# Minibinder replacements against a monotreme lipocalin-domain protein

The target is a lipocalin/cytosolic fatty-acid binding domain-containing protein from Monotremata.

Target sequence, possibly a single domain: MKTTLLCIGLTLFCSRARADVPVQPDFQPDKFQGRWYVVGLAVSSAPVEGGSFKMYATTYRLLPDQSFNVTSTLLRGERCDKWVRTFVRKDRPGRLTLGNVGAYGVKDYTVSVMETNYEEYSIVHFKKVVADKTFYKITLYGRTKELRPELKERFVRVAKEQGLKDDHVGFLPKVDKCIDED

Starting binder, the first template: SEEDEKLFEDLEHAQKVVKEDPEFRRDYGEDLERLLKRWEASGETSPEVKKELRKFAADFMTREIIR

This is the structural model for those sequences.
Amino acid sequence: MKTTLLCIGLTLFCSRARADVPVQPDFQPDKFQGRWYVVGLAVSSAPVEGGSFKMYATTYRLLPDQSFNVTSTLLRGERCDKWVRTFVRKDRPGRLTLGNVGAYGVKDYTVSVMETNYEEYSIVHFKKVVADKTFYKITLYGRTKELRPELKERFVRVAKEQGLKDDHVGFLPKVDKCIDED
Amino acid sequence: SEEDEKLFEDLEHAQKVVKEDPEFRRDYGEDLERLLKRWEASGETSPEVKKELRKFAADFMTREIIR
């Protein structure tokens, strides 16, 4: 009965079995700032275990208008790649969208900071609609490249509750180039 | 095979993204077009071109997911 109620508003075989993605209560943007390492990854579109994903880093800087300047850095081959974008507040604190979403052929881009203790970890959910497909991503952010087992176990549970397949959830190999730069 | 089905689903998606996203078009557009033309010219059988397509798709999808 609970599963049936949770699936109200979804098709019978929707792998996205959630009406709302929860958001950290009383989200504090100033405390969320700084570098986060992507320690864990869950994606709808590809397996993570045995895949090509490596740990990358994302840095959030709060701007005067309360949007975030968001910079991701990653090792790609032997080069450091860098992407910069702006996340603007959507309907509540801790739910954001991409600034200028229309400029990239993206129909929807929703970021939900599901939970964080600010000093140690975050679990962040991403919904992206590109072309004719919907993609889901959940990241386990760490302030350090390693997180205690309890947080990793919590991440797996959260990803499963959001409908991600077991082999589409995993932890990323550590990287010691590109991702520690300020 | 399932691997082949996933590969060509990813390549079809990449074609759509390249069409609509200037950054992906700049970075991937010519290579994708060239690889697909070589694939077609081989009668869709060349293992060497398929290997290049897998490498392309892996790189493309990783970047799109991270972005």
């Amino acid at each position: 009965m609970k599963t049936t109620l949770l699936c109200i508003g979804l098709t019978l075989f929707c792998s996205r079995a959630r009406a709302d993605v929860p958001v950290q209560p009383d989200f504090q943007p100033d405390k969320f700032q700084g570098r986060w390492y992507v320690v864990g990854l869950a994606v709808s579109s590809a397996p993570v275990e045995g895949g090509s994903f490596k740990m990358y880093a994302t840095t959030y800087r709060l701007l005067p208008d309360q949007s975030f300047n968001v910079t991701s850095t990653l090792l790609r081959g032997e080069r450091c790649d860098k992407w910069v974008r702006t996340f603007v507040r959507k309907d509540r604190p801790g739910r954001l969208t991409l600034g200028n979403v229309g400029a990239y052929g993206v129909k929807d881009y929703t970021v939900s900071v599901m939970e964080t203790n600010y000093e140690e970890y975050s679990i962040v959910h991403f919904k992206k609609v590109v072309a004719d497909k919907t993609f889901y991503k959940i990241t386990l952010y760490g302030r350090t490249k390693e997180l205690r087992p309890e947080l990793k176990e919590r991440f797996v549970r959260v990803a499963k509750e959001q409908g991600l397949k077991d082999d589409h959830v995993g932890f990323l190999p550590k990287v010691d180039k590109c991702i520690d730069e300020d | 095979s399932e691997e082949d089905e996933k590969l060509f689903e990813d390549l079809e998606h990449a074609q759509k993204v390249v069409k609509e996203d200037p950054e992906f078009r700049r970075d991937y557009g010519e290579d994708l077009e060239r690889l697909l033309k070589r694939w077609e010219a081989s009668g869709e059988t060349s293992p060497e071109v398929k290997k290049e397509l897998r490498k392309f798709a892996a790189d493309f999808m990783t970047r799109e997911i991270i972005r």

Every structure and binding outcome here is computed rather than measured.

## Helices 3 and 1 beside target S52, Y104 and A131

The first mutant is A58K, in binder helix 3, where alanine only grazes target S52. Predicted binding goes up, and this mutant becomes the template. Lysine rests against S52, probably thanks to its longer reach. Elsewhere, binder E20 gains contact with target G105, and binder P22 with target Y104.

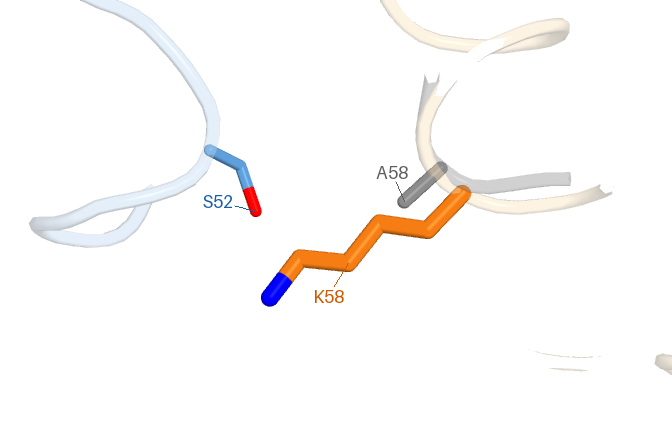
A58K beside target S52, with the old side chain gray, the new one orange and target residues blue. In every panel, a dashed line is a polar contact in that particular model; some don't hold up in repeat predictions, and the text doesn't count them.

E20M replaces a helix 1 glutamate lying against target Y104 and G105. Mutant and template are predicted to be equivalent, so E20 stays. Methionine keeps those neighbors and reaches target A131, but the added nonpolar contact seems worth little.

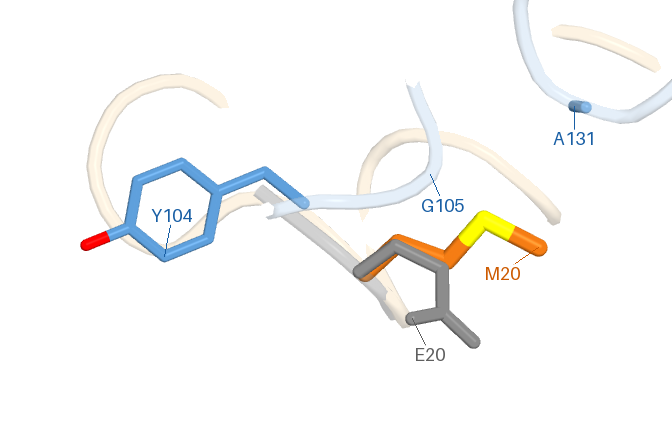
E20M with target Y104, G105 and A131.

K16R changes a helix 1 lysine that leans on target A131. Computed affinity is lower than the template's, so K16 stays. Arginine keeps the charge and the contact, while binder D10 gains a salt bridge to target K133. These contacts do not explain the loss.

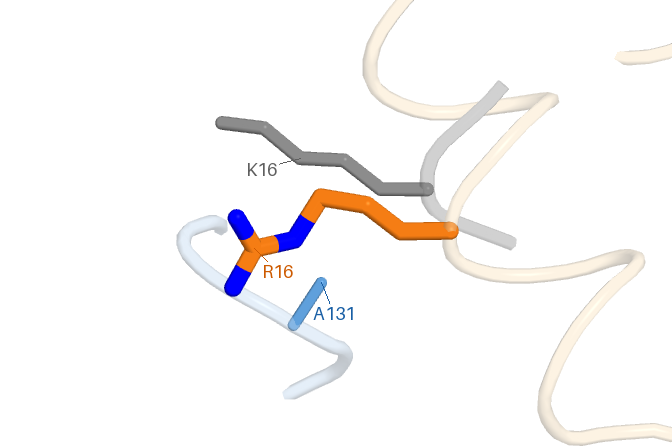
K16R next to target A131.

## The binder's C-terminal end and position 16

I66P alters the end of helix 3, where isoleucine touches target Y56 and its backbone hydrogen-bonds to target K137. My guess from the prediction is that it greatly weakens binding, and it is dropped. Proline keeps both interactions and adds target L74 and W83. Its rigid ring and missing amide hydrogen may strain the helix end.

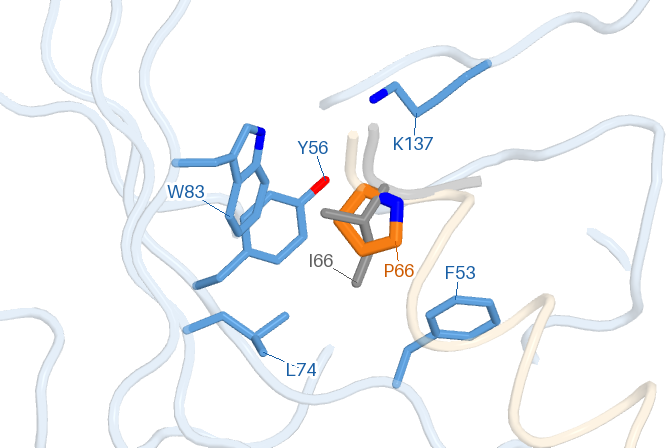
I66P among target F53, Y56, L74, W83 and K137.

K16M removes the charge from the binder residue beside target A131. Modelled binding goes down, and the template stands. Methionine finds no lasting partner, the binder shifts, and binder H13 loses target F135. Since arginine also does worse, lysine's shape may matter along with its charge.

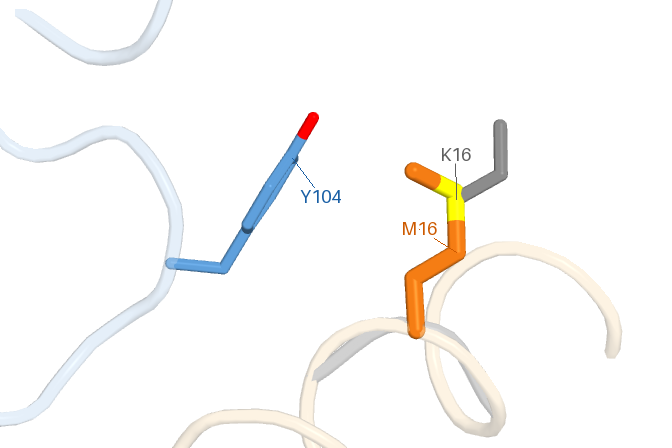
K16M near target Y104, with the old binder laid onto the new pose.

E64D and I65Y come together in helix 3. Binder E64 hydrogen-bonds through its backbone to target K128; binder I65 does so to target K137 and sits against target V43 and F53. The pair is predicted to bind more weakly and is discarded. In a shifted pose, aspartate hardly reaches K128, while tyrosine keeps F53 but trades V43 and K137 for target S45 and A46. The ring may be too bulky, though either replacement could be responsible.

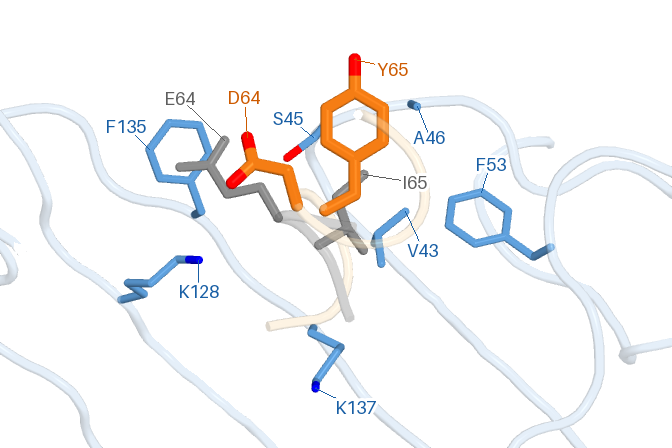
I65Y and E64D with target V43, S45, A46, F53, K128, F135 and K137.

## Around target Y104 and F135

P22R replaces a helix 2 proline resting on target Y104. Predicted affinity is similar, so P22 remains. Arginine swaps that contact for a hydrogen bond between its backbone and that of target A103, perhaps an even trade.

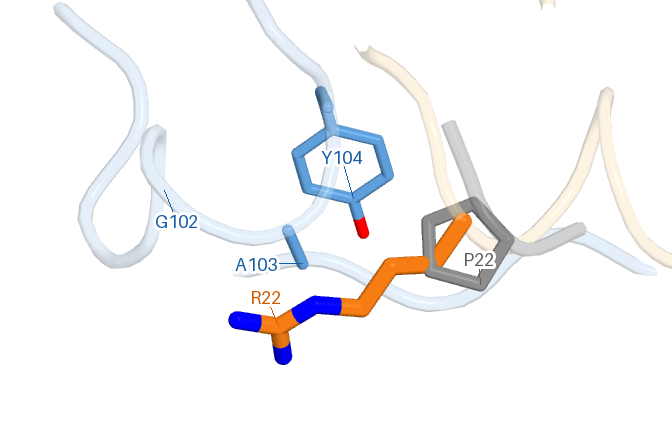
P22R with target G102, A103 and Y104.

H13F is paired with E44G. Binder H13, in helix 1, touches target V130, K133 and F135, while binder E44 sits in a loop without a steady target partner. I expect from the prediction that the pair strengthens binding, and both join A58K in the template. Phenylalanine adds target A131, and glycine stays off the interface. Binder M61 and E64 now meet target F135, and E64 forms a salt bridge with target K128. A nonpolar ring may suit this largely hydrophobic patch, but glycine could also relax the loop, so neither earns the credit alone.

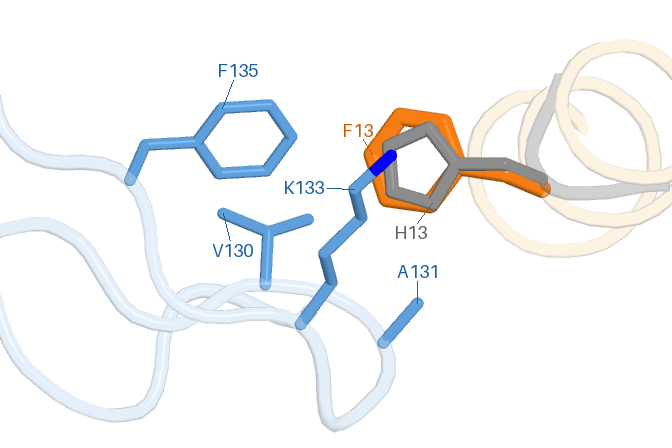
H13F against target V130, A131, K133 and F135.

E20V puts a short, branched side chain where the binder's glutamate meets target Y104 and G105. Predicted binding is flat against the new template, which is kept. Valine touches only Y104, suggesting that the G105 contact is dispensable.

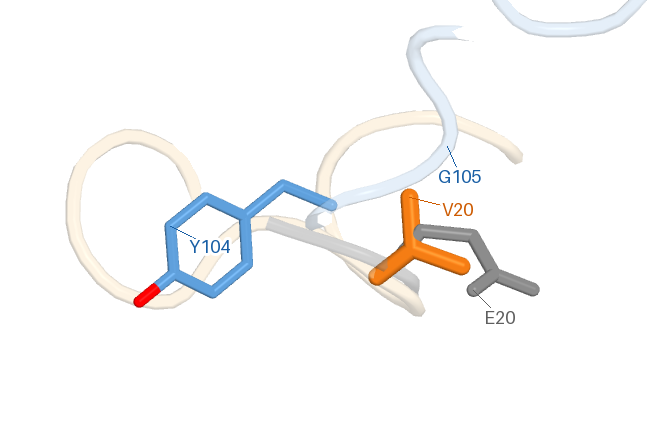
E20V beside target Y104 and G105.

E20L places leucine against the same target residues, Y104 and G105. Modelled binding is equivalent, and E20 again stays. Leucine preserves both contacts. With methionine and valine also tolerated, the negative charge appears unnecessary here.

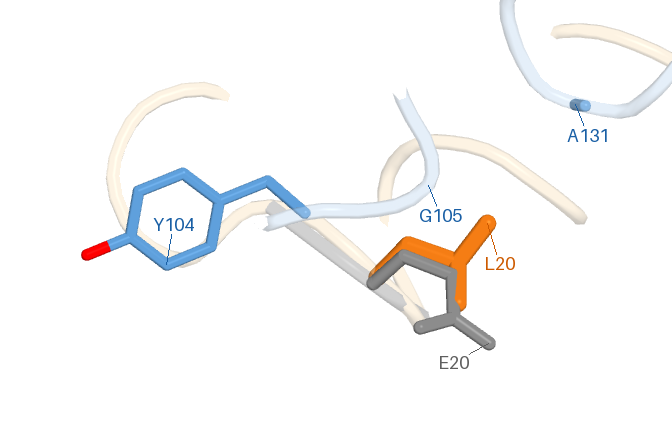
E20L with target Y104, G105 and A131.

F13Y and P22M together change the binder's ring on target V130, A131, K133 and F135 and its proline on target Y104. Computed affinity is far lower, and neither is retained. Tyrosine loses K133, methionine merely brushes target A103, and binder Y28 loses a hydrogen bond to target R76. A hydroxyl may be costly on a nonpolar patch, and P22R suggests proline is not essential, but the two effects cannot be separated.

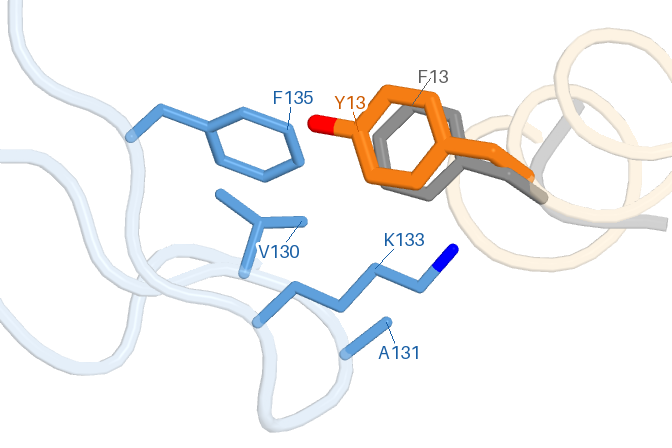
F13Y against target V130, A131, K133 and F135.

D21Y replaces the aspartate between binder helices 1 and 2, which lies against target Y104. My reading of the prediction is that it sharply weakens binding, so D21 stays. Tyrosine meets target G105 instead, while binder E20 loses G105, binder P22 loses Y104, and the bond from binder Y28 to target R76 disappears. The large ring probably disrupts a turn suited to a small polar residue.

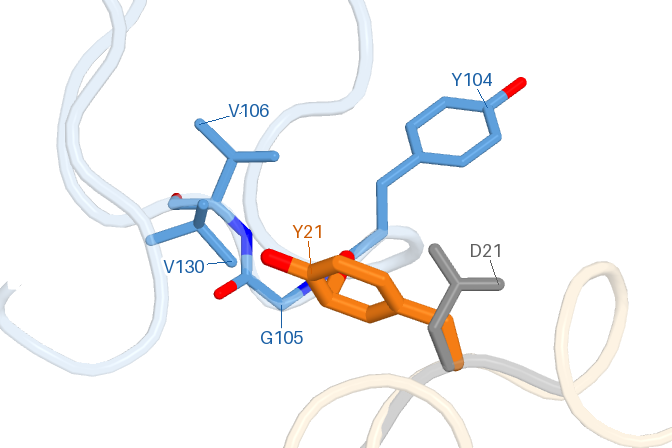
D21Y among target Y104, G105, V106 and V130.

## Along the target's strands and S52 loop

R67M changes the binder's terminal residue, which rests on target W83 and hydrogen-bonds through its backbone to target Y109. Predicted binding is down, and the template keeps arginine. Methionine preserves both interactions and adds target R85, but binder T62 loses target S52 and F53, and binder Y28 loses target R76. Arginine may help seat the binder, making the cost indirect.

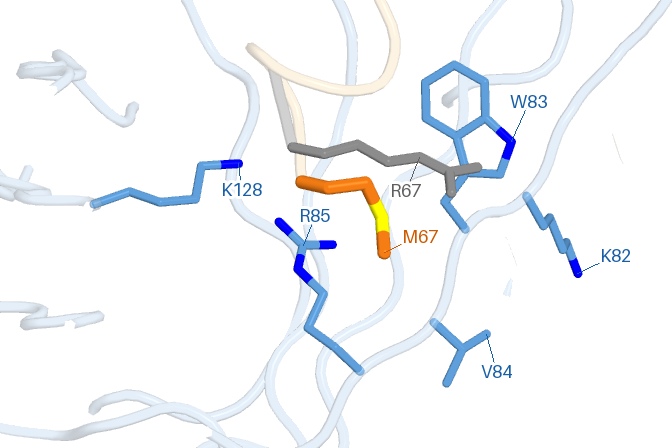
R67M with target K82, W83, V84, R85 and K128.

E64R reverses the charge of a helix 3 glutamate that touches target F135 and holds target K128 by a salt bridge and a backbone hydrogen bond. Computed binding is equivalent, so E64 remains. Arginine puts like charges together, yet keeps the backbone bond and F135 and reaches target V130. Added packing may offset the lost salt bridge.

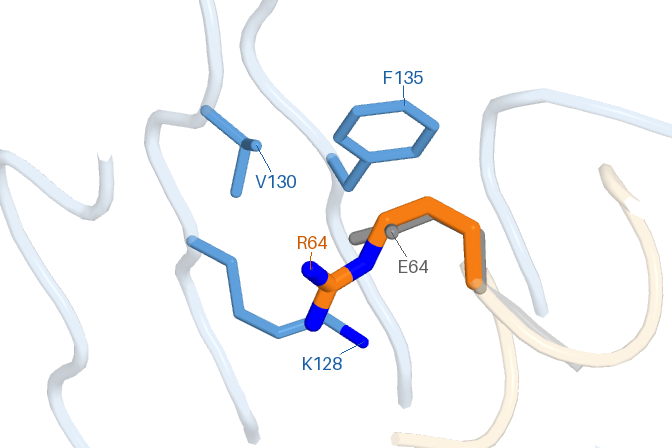
E64R beside target K128, V130 and F135.

F13H and K19P both fall in helix 1. Binder F13 covers target V130, A131, K133 and F135, whereas binder K19 has no persistent target contact. Predicted affinity is similar, and the template is unchanged. Histidine gives up A131, and proline finds no steady partner. Unless proline compensates for a loss, phenylalanine may not explain the earlier gain from H13F with E44G.

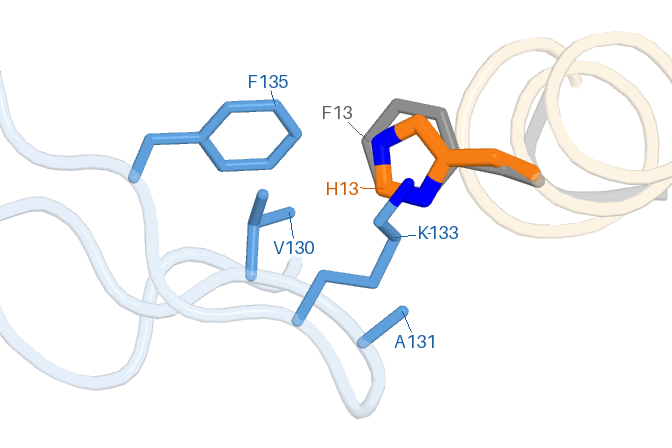
F13H against target V130, A131, K133 and F135.

K58L replaces the helix 3 lysine, which in this template only skims target S52. My guess from the model is that it leaves binding unchanged, so K58 stays. Leucine settles against S52, suggesting that reaching beyond alanine matters more than carrying a charge.

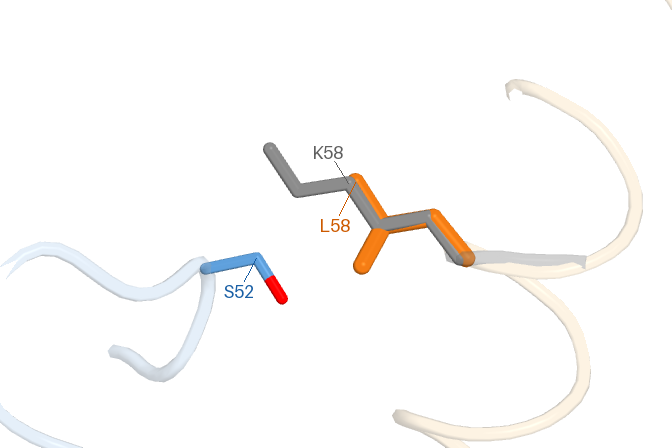
K58L beside target S52.

## The whole interface

The best design carries H13F, E44G and A58K. It is predicted to bind far better than the start, with a confidently modelled interface.

Final sequence: SEEDEKLFEDLEFAQKVVKEDPEFRRDYGEDLERLLKRWEASGGTSPEVKKELRKFAKDFMTREIIR

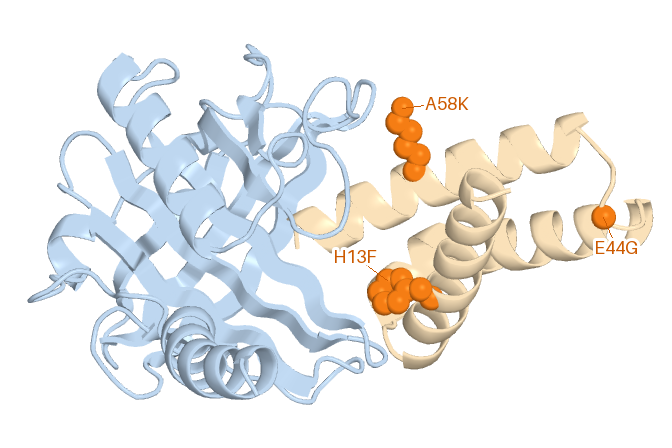
The final complex, with the target pale blue, the binder pale orange and side chains that differ from the start as orange spheres.

The predictions favor a helix 3 with aliphatic I65 and I66 against the target's hydrophobic V43, F53, Y56 and F135, followed by R67 on target W83. Backbone hydrogen bonds to target K128, K137 and Y109 support this end, alongside binder T62 at target S52 and binder D59 and Y28 at target R76. Binder position 58 suits lysine or leucine, and position 64 glutamate or arginine.

In helix 1, the predictions favor phenylalanine, or possibly histidine, at position 13 over target V130 and F135, and lysine at position 16. Around target Y104, they favor the binder's small D21 while tolerating nonpolar replacements at 20 and arginine at 22. Binder G44 is carried along, its own contribution unresolved.

They disfavor I66P, D21Y and the F13Y/P22M pair most strongly, followed by K16R, K16M, R67M and the E64D/I65Y pair. Preserving backbone shape and the binder's seating appears to matter more for predicted binding than adding contacts.